The target is a protein containing an alginate lyase domain, from an unclassified Ignavibacteria bacterium. The site spans several helices and neighbouring loops, where hydrophobic side chains lie among charged ones. The binder is a 75-residue minibinder.

Target sequence: MFLDRSNEAKSYLESVSKKRIDLQIKEDGKQLEELKRTKAMSYTLFNLKAYFKLSVLADKVGLDLWNYNGKNGGSIRKALDYFLPFVQDSTKWEYQQIESFKNDDVYPLLVIAKKKYDEKTYGDWIRKIFPDNIKISIQNFL

Starting binder: DDDDDDDDDDDPEMMRRIERLARKLARVLVDDGVSEEEAVEAIKEFADFMENHPNSRYLNKLLDRLQEEIRRRRQ

Co-folded model of the target and the binder:
Amino acid sequence: MFLDRSNEAKSYLESVSKKRIDLQIKEDGKQLEELKRTKAMSYTLFNLKAYFKLSVLADKVGLDLWNYNGKNGGSIRKALDYFLPFVQDSTKWEYQQIESFKNDDVYPLLVIAKKKYDEKTYGDWIRKIFPDNIKISIQNFL
Amino acid sequence: DDDDDDDDDDDPEMMRRIERLARKLARVLVDDGVSEEEAVEAIKEFADFMENHPNSRYLNKLLDRLQEEIRRRRQ
Repeated sequence: MFLDRSNEAKSYLESVSKKRIDLQIKEDGKQLEELKRTKAMSYTLFNLKAYFKLSVLADKVGLDLWNYNGKNGGSIRKALDYFLPFVQDSTKWEYQQIESFKNDDVYPLLVIAKKKYDEKTYGDWIRKIFPDNIKISIQNFL
Repeated sequence: DDDDDDDDDDDPEMMRRIERLARKLARVLVDDGVSEEEAVEAIKEFADFMENHPNSRYLNKLLDRLQEEIRRRRQ
């Protein structure tokens, strides 16, 4: 592995990634900039997918973003956990959503969350949101 | 779509930069024989991209293109 140069690059990526989490995810898991949008539910999922892809990429360079707790108390896990009840029951969604919400891309997030956070918790979410008689292809995130 | 999506679609120079960076990152993640200098450069460029583009749309476009490039290289 590259010694000092790799560590410098890793530290830079770490700093920018953590700053992004600090600014975008609040203590209750809300992603406030996405919640302002007319398709707030879709954009919440959109940005959460970006965080999952970023975190998988960060793993490949030895940076653990999955378990980072931001300066404002937010985290990627909290952003997921805030969102899941509304994926389960979209009639409870509190913000704008001017078109039908599509939940297909939630499935691969839950598969990853089982591995990175807790197998039982996110396995239970898969059962609640995606009944056994529905099969969704798992897309390779990276 | 809302107004924010239209702005992103109108910048072809940004999309070319995104495509170049996605290819650099995919090479680092998938290909054999990538030099230390190439890997460090790609990671620093990615960090710089993230710092200069707090808007999640550009990050998502980059990460989607990266995923596509990785798939192509593994097939």

All structures and binding effects here are computed, not measured, and may be mistaken. Residues are the binder's unless marked as the target's.

## Trial 1: Positions 50 and 64

Problem: Claim: the M50F, D64G variant binds better than the starting design. Agree or disagree?

Solution: Disagree; it is predicted to bind worse. In helix 2, M50 lies against target V16, S17 and L54, whereas the rigid phenylalanine turns toward target N47, A50 and Y51. In helix 3, glycine forfeits the salt bridge to target K53. Either change could be responsible.

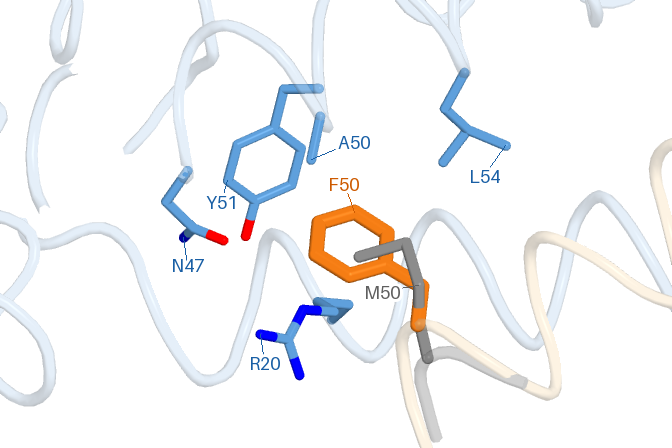
M50F near target R20, N47, A50, Y51 and L54, with the old side chain gray, the new one orange and target residues blue. These views use one predicted model apiece and draw its polar contacts as dashes; the description keeps to bonds found in a majority of the models.

## Trial 2: Two loop positions

Problem: Tell me what D1S and N55D do to affinity.

Solution: They raise predicted affinity, and both carry forward. N55 only grazes target R20, while D55 makes a backbone hydrogen bond with it. An acid plausibly suits this arginine-bearing region. S1 has no lasting contact, and neither replacement is tested alone.

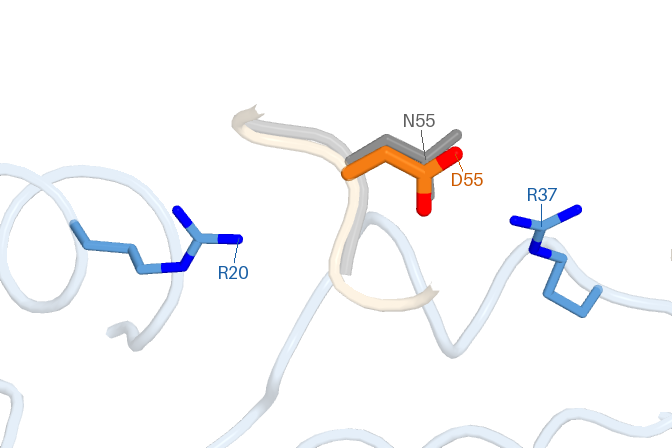
N55D near target R20 and R37.

## Trial 3: Helices 2 and 3

Problem: Do V40L, I43Y, E51D and Q67E reduce binding?

Solution: No, predicted binding holds, and the running best stays. L40 reaches target Y12, while Y43 exchanges target L13 for L57. D51 and E67 give up hydrogen bonds for salt bridges to target K19 and K53, respectively. Gains and losses may cancel.

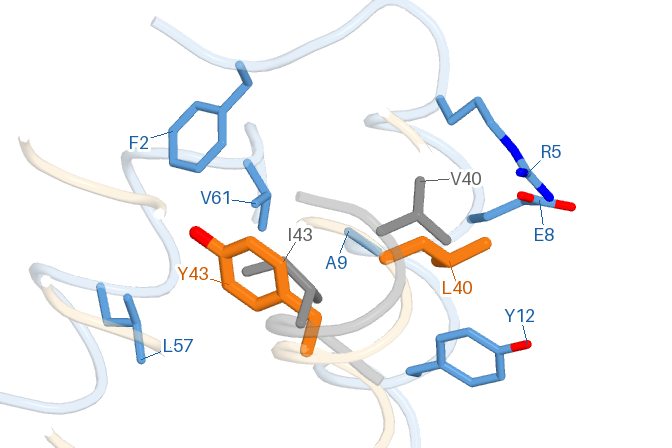
I43Y and V40L near target R5, A9, Y12, L57 and V61.

## Trial 4: Positions 29, 46, 50 and 55

Problem: Is the effect of L29V, F46Y, M50G and D55S on affinity positive, negative, or null?

Solution: Strongly negative in the prediction, which finds no reliable binding arrangement. Beforehand, L29, F46 and M50 cover a hydrophobic surface including target L13, V16, L54 and L57, and D55 bonds to target R20. Glycine removes a side chain and destabilizes helices, making M50G a reasonable but unproven suspect.

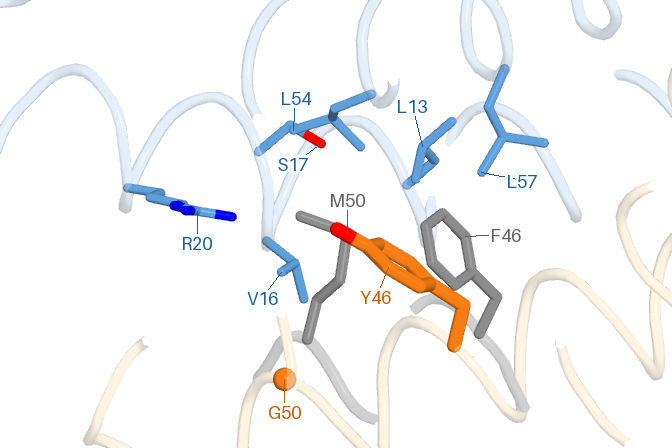
F46Y and M50G with target L13, V16, L54 and L57.

## Trial 5: Positions 39, 47, 63 and 64

Problem: Do A39V, A47Y, L63Q and D64E bring about stronger binding than that of the running best?

Solution: No, predicted binding weakens. The binder shifts, with position 39 moving from target F2 to L57, K60 and V61. A47 sits against target Y12 and L13, but tyrosine ends up by target S17 and R20, perhaps for lack of room. Polar Q63 loses leucine's contact with target L54, and E64 drops the salt bridge to target K53.

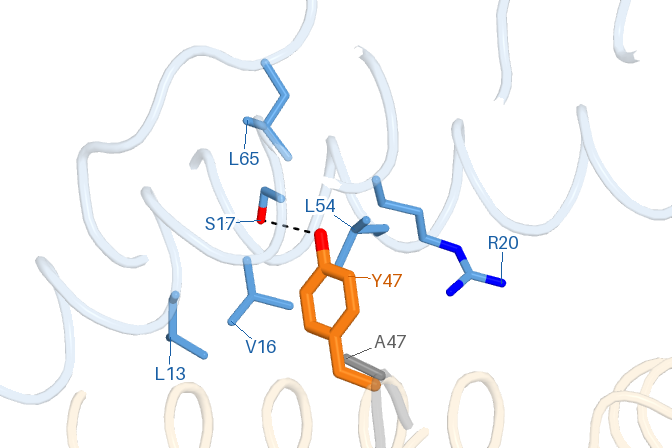
A47Y near target L13, V16, S17, R20 and L54.

## Trial 6: Positions 4, 48, 56 and 70

Problem: Claim: the D4Y, D48R, S56P, I70V variant is a better binder than the running best. Agree or disagree?

Solution: Agree, it is predicted to bind better, and all four carry forward. The previously unengaged position 4 now meets target Y43. Proline, often comfortable at the start of a helix, adds target F46 to serine's contact with target N47. R48 still touches target Y12 but loses the hydrogen bond, and V70 keeps target L142. The credit cannot be divided.

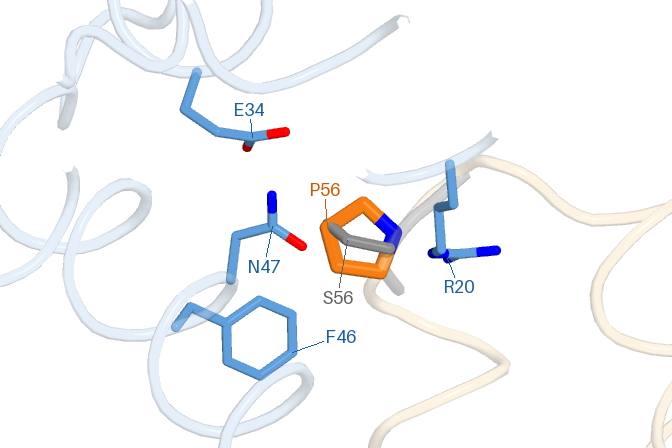
S56P near target F46 and N47.

## Trial 7: Positions 4 and 67

Problem: Tell me what Y4D and Q67E do to affinity.

Solution: They leave predicted affinity about unchanged and are not kept. D4 trades target Y43 for a salt bridge to target R37 and hydrogen bonds to target T38. E67 trades target F141 for a salt bridge to target K53. Exposed charge pairs compete with water, which may limit their value.

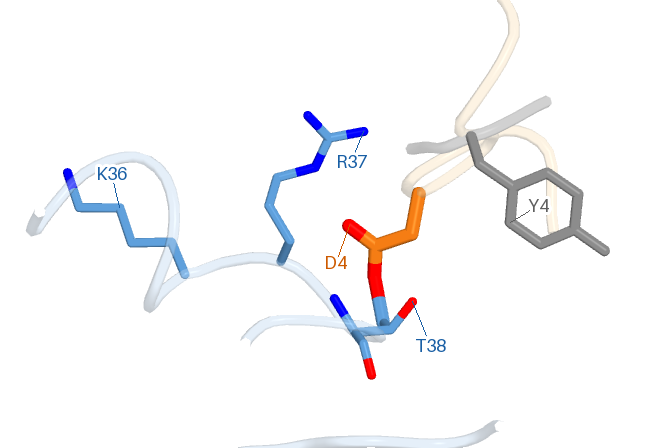
Y4D near target K36, R37 and T38.

## Trial 8: Positions 39, 44, 51 and 74

Problem: Do A39G, K44R, E51R and R74K reduce binding?

Solution: Yes, they reduce predicted binding. R51 loses glutamate's hydrogen bond to target Y12, and K74 loses arginine's to the backbone of target L142. R44 keeps the salt bridge to target E8 and gains a bond to target Y12. Position 39 has no stable contact either way, though glycine could loosen helix 2.

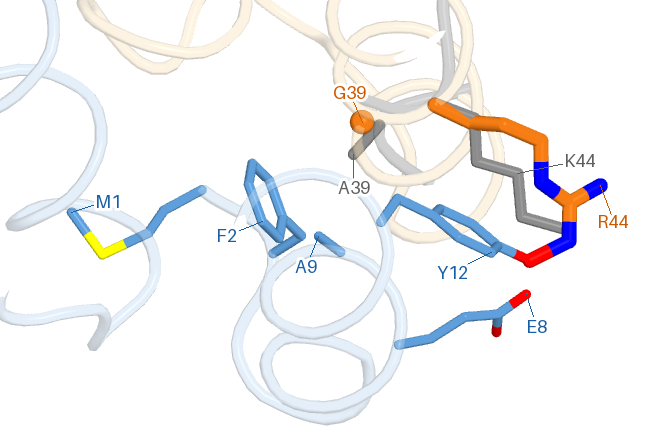
K44R and A39G near target E8, A9 and Y12.

## Trial 9: The start of helix 3

Problem: Is the effect of P56G and N60S on affinity positive, negative, or null?

Solution: Essentially null in the prediction, so the running best stands. G56 gives up proline's packing against target F46 and N47, and S60 loses asparagine's hydrogen bonds to target F46 and K53. Those contacts may be dispensable, or offset by new salt bridges from E37 and E41 to target R5.

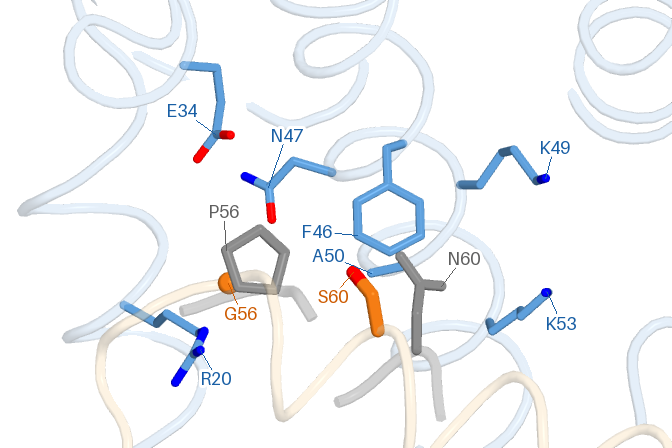
N60S and P56G near target F46, N47, A50 and K53.

## Trial 10: Positions 28, 53, 60 and 64

Problem: Do V28M, H53Y, N60G and D64N bring about stronger binding than that of the running best?

Solution: Yes, stronger binding is predicted, and all four carry forward. M28 just reaches target L57, and Y53 keeps the backbone bond to target R20. G60 sheds asparagine's hydrogen bonds, while N64 meets target K53 with a hydrogen bond in place of a salt bridge. L63 regains target A50, but the contacts do not clearly explain the gain.

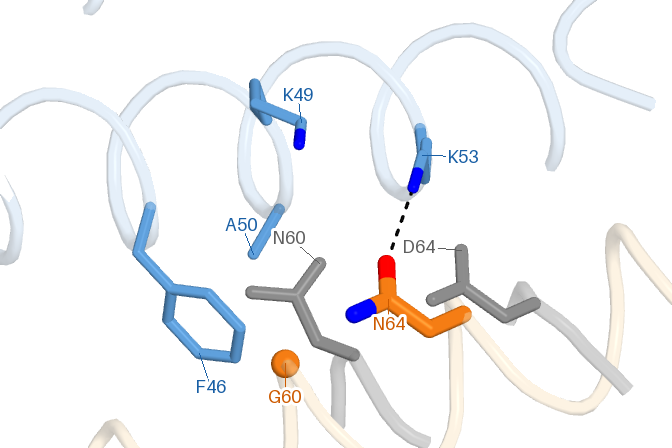
N60G and D64N near target F46, A50 and K53.

## Trial 11: Positions 29 and 51

Problem: Claim: the L29A, E51Y variant is a better binder than the running best. Agree or disagree?

Solution: Disagree; it is predicted to bind worse. From helix 1, L29 reaches target L57, K60 and L142, whereas the short alanine retains only target K60. Y51 still touches target V16 but loses glutamate's packing and hydrogen bond with target Y12. Both losses could matter.

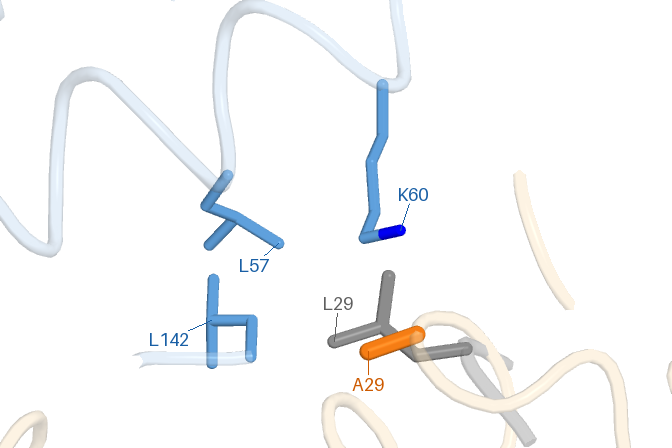
L29A near target L57, K60 and L142.

## Trial 12: Positions 3, 28, 29 and 46

Problem: Tell me what D3E, M28Q, L29A and F46Y do to affinity.

Solution: They lower predicted affinity. Positions 3 and 28 lose only faint contacts, but A29 loses all of leucine's. Y46 keeps phenylalanine's neighbours, target L13, L54 and L57, although its hydroxyl may be unwelcome there. Shortening L29 recurs among the weaker designs, which suggests its reach matters.

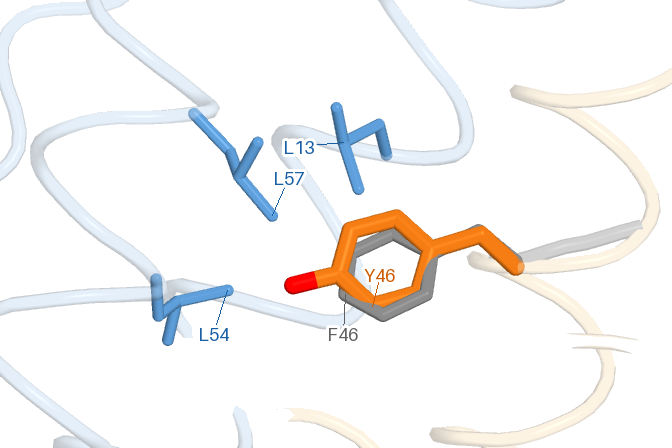
F46Y against target L13, L54 and L57.

## Trial 13: The tail and helix 3

Problem: Do Y4D, P56S, R57K and N64D reduce binding?

Solution: No, predicted binding holds, and the running best stays. D4 leaves target Y43 and F46, and K57 loses arginine's packing on target R37 and Y43. S56 now hydrogen-bonds to target E34, which proline touches, and D64 restores the salt bridge to target K53. These positions appear tolerant.

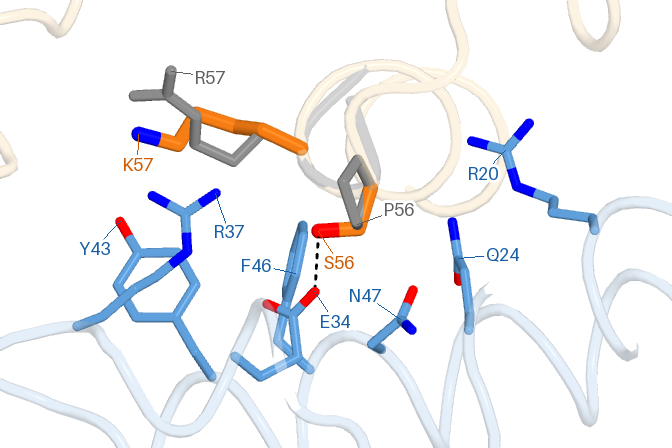
P56S and R57K near target E34, R37, Y43 and F46.

## Trial 14: The tail and helix 2

Problem: Is the effect of S1D, D3G, K44V and F46L on affinity positive, negative, or null?

Solution: About null in the prediction, and none is kept. The two tail positions hardly engage before or after. V44 adds target Y12 to lysine's contact with target A9. L46 loses target L54 but holds target L13 and L57, so hydrophobicity here may matter more than a ring.

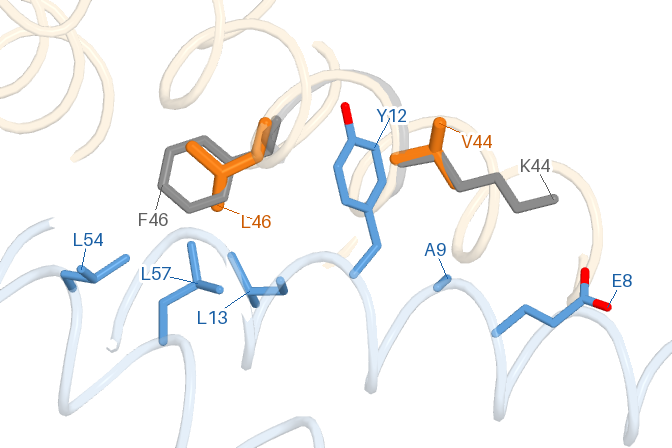
F46L and K44V near target A9, Y12, L13, L54 and L57.

## Trial 15: Positions 2, 36, 37 and 47

Problem: Do D2E, E36Y, E37Q and A47I bring about stronger binding than that of the running best?

Solution: No, predicted binding weakens sharply. Position 2 loses a faint contact, position 36 switches from target L3 to F2, and Q37 forfeits the salt bridge to target R5. I47 adds target V16 to alanine's contacts, yet I43 loses target L13 and V61. The branched side chain may wedge helix 2 away, though it is not tested alone.

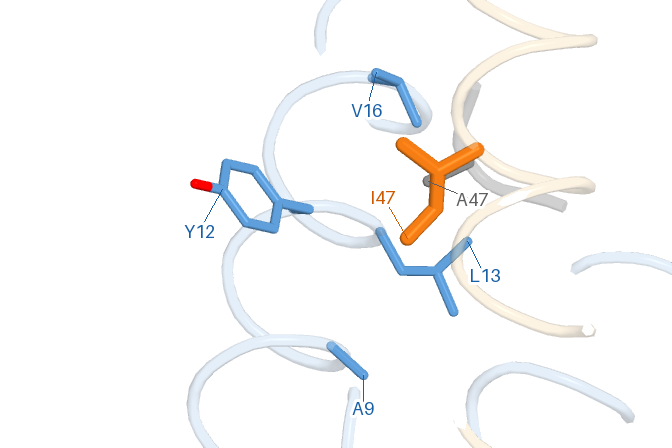
A47I near target A9, Y12, L13 and V16.

## Trial 16: Positions 4, 56, 57 and 67

Problem: Claim: the Y4D, P56S, R57M, Q67E variant is a better binder than the running best. Agree or disagree?

Solution: Disagree; predicted binding is about equal, so the running best stands. D4 again disengages, while S56 hydrogen-bonds to target E34 and R37. M57 keeps target Y43 and removes a positive charge beside target R37, and E67 turns a hydrogen bond with target K53 into a salt bridge. Seemingly better charge matching brings no net gain.

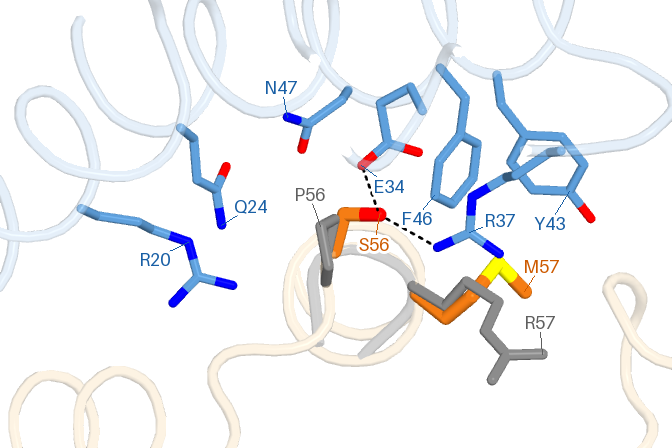
P56S and R57M near target E34, R37, Y43 and N47.

## What this target wants

The overall best comes from trial 10 and is predicted to bind far better than the start. It carries D1S, D4Y, V28M, D48R, H53Y, N55D, S56P, N60G, D64N and I70V.

Final binder: SDDYDDDDDDDPEMMRRIERLARKLARMLVDDGVSEEEAVEAIKEFARFMENYPDPRYLGKLLNRLQEEVRRRRQ

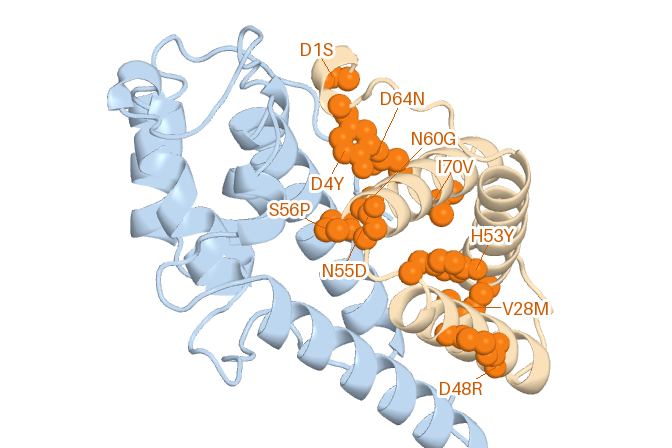
The final complex, with the target pale blue, the binder pale orange and side chains that differ from the start as orange spheres.

Because replacements come in groups, advice about single positions is inference. The predictions favor a hydrophobic centre, with L29, I43, F46, M50 and L63 covering target L13, V16, L54 and L57. They favor leucine's reach at 29, a flexible methionine at 50, phenylalanine or leucine at 46, and a small alanine at 47.

Around that centre, they favor an acid at 51 beside target Y12 and V16, backbone bonds from the 53–55 loop to target R20, and an amide or acid at 64 or 67 facing target K53. The tail and positions 56, 57 and 60 seem forgiving, and added salt bridges give no dependable gain. The changes to avoid are bulk at 47, a shorter side chain at 29, phenylalanine or glycine at 50 and tyrosine at 46, all of which appear only in designs predicted to bind worse.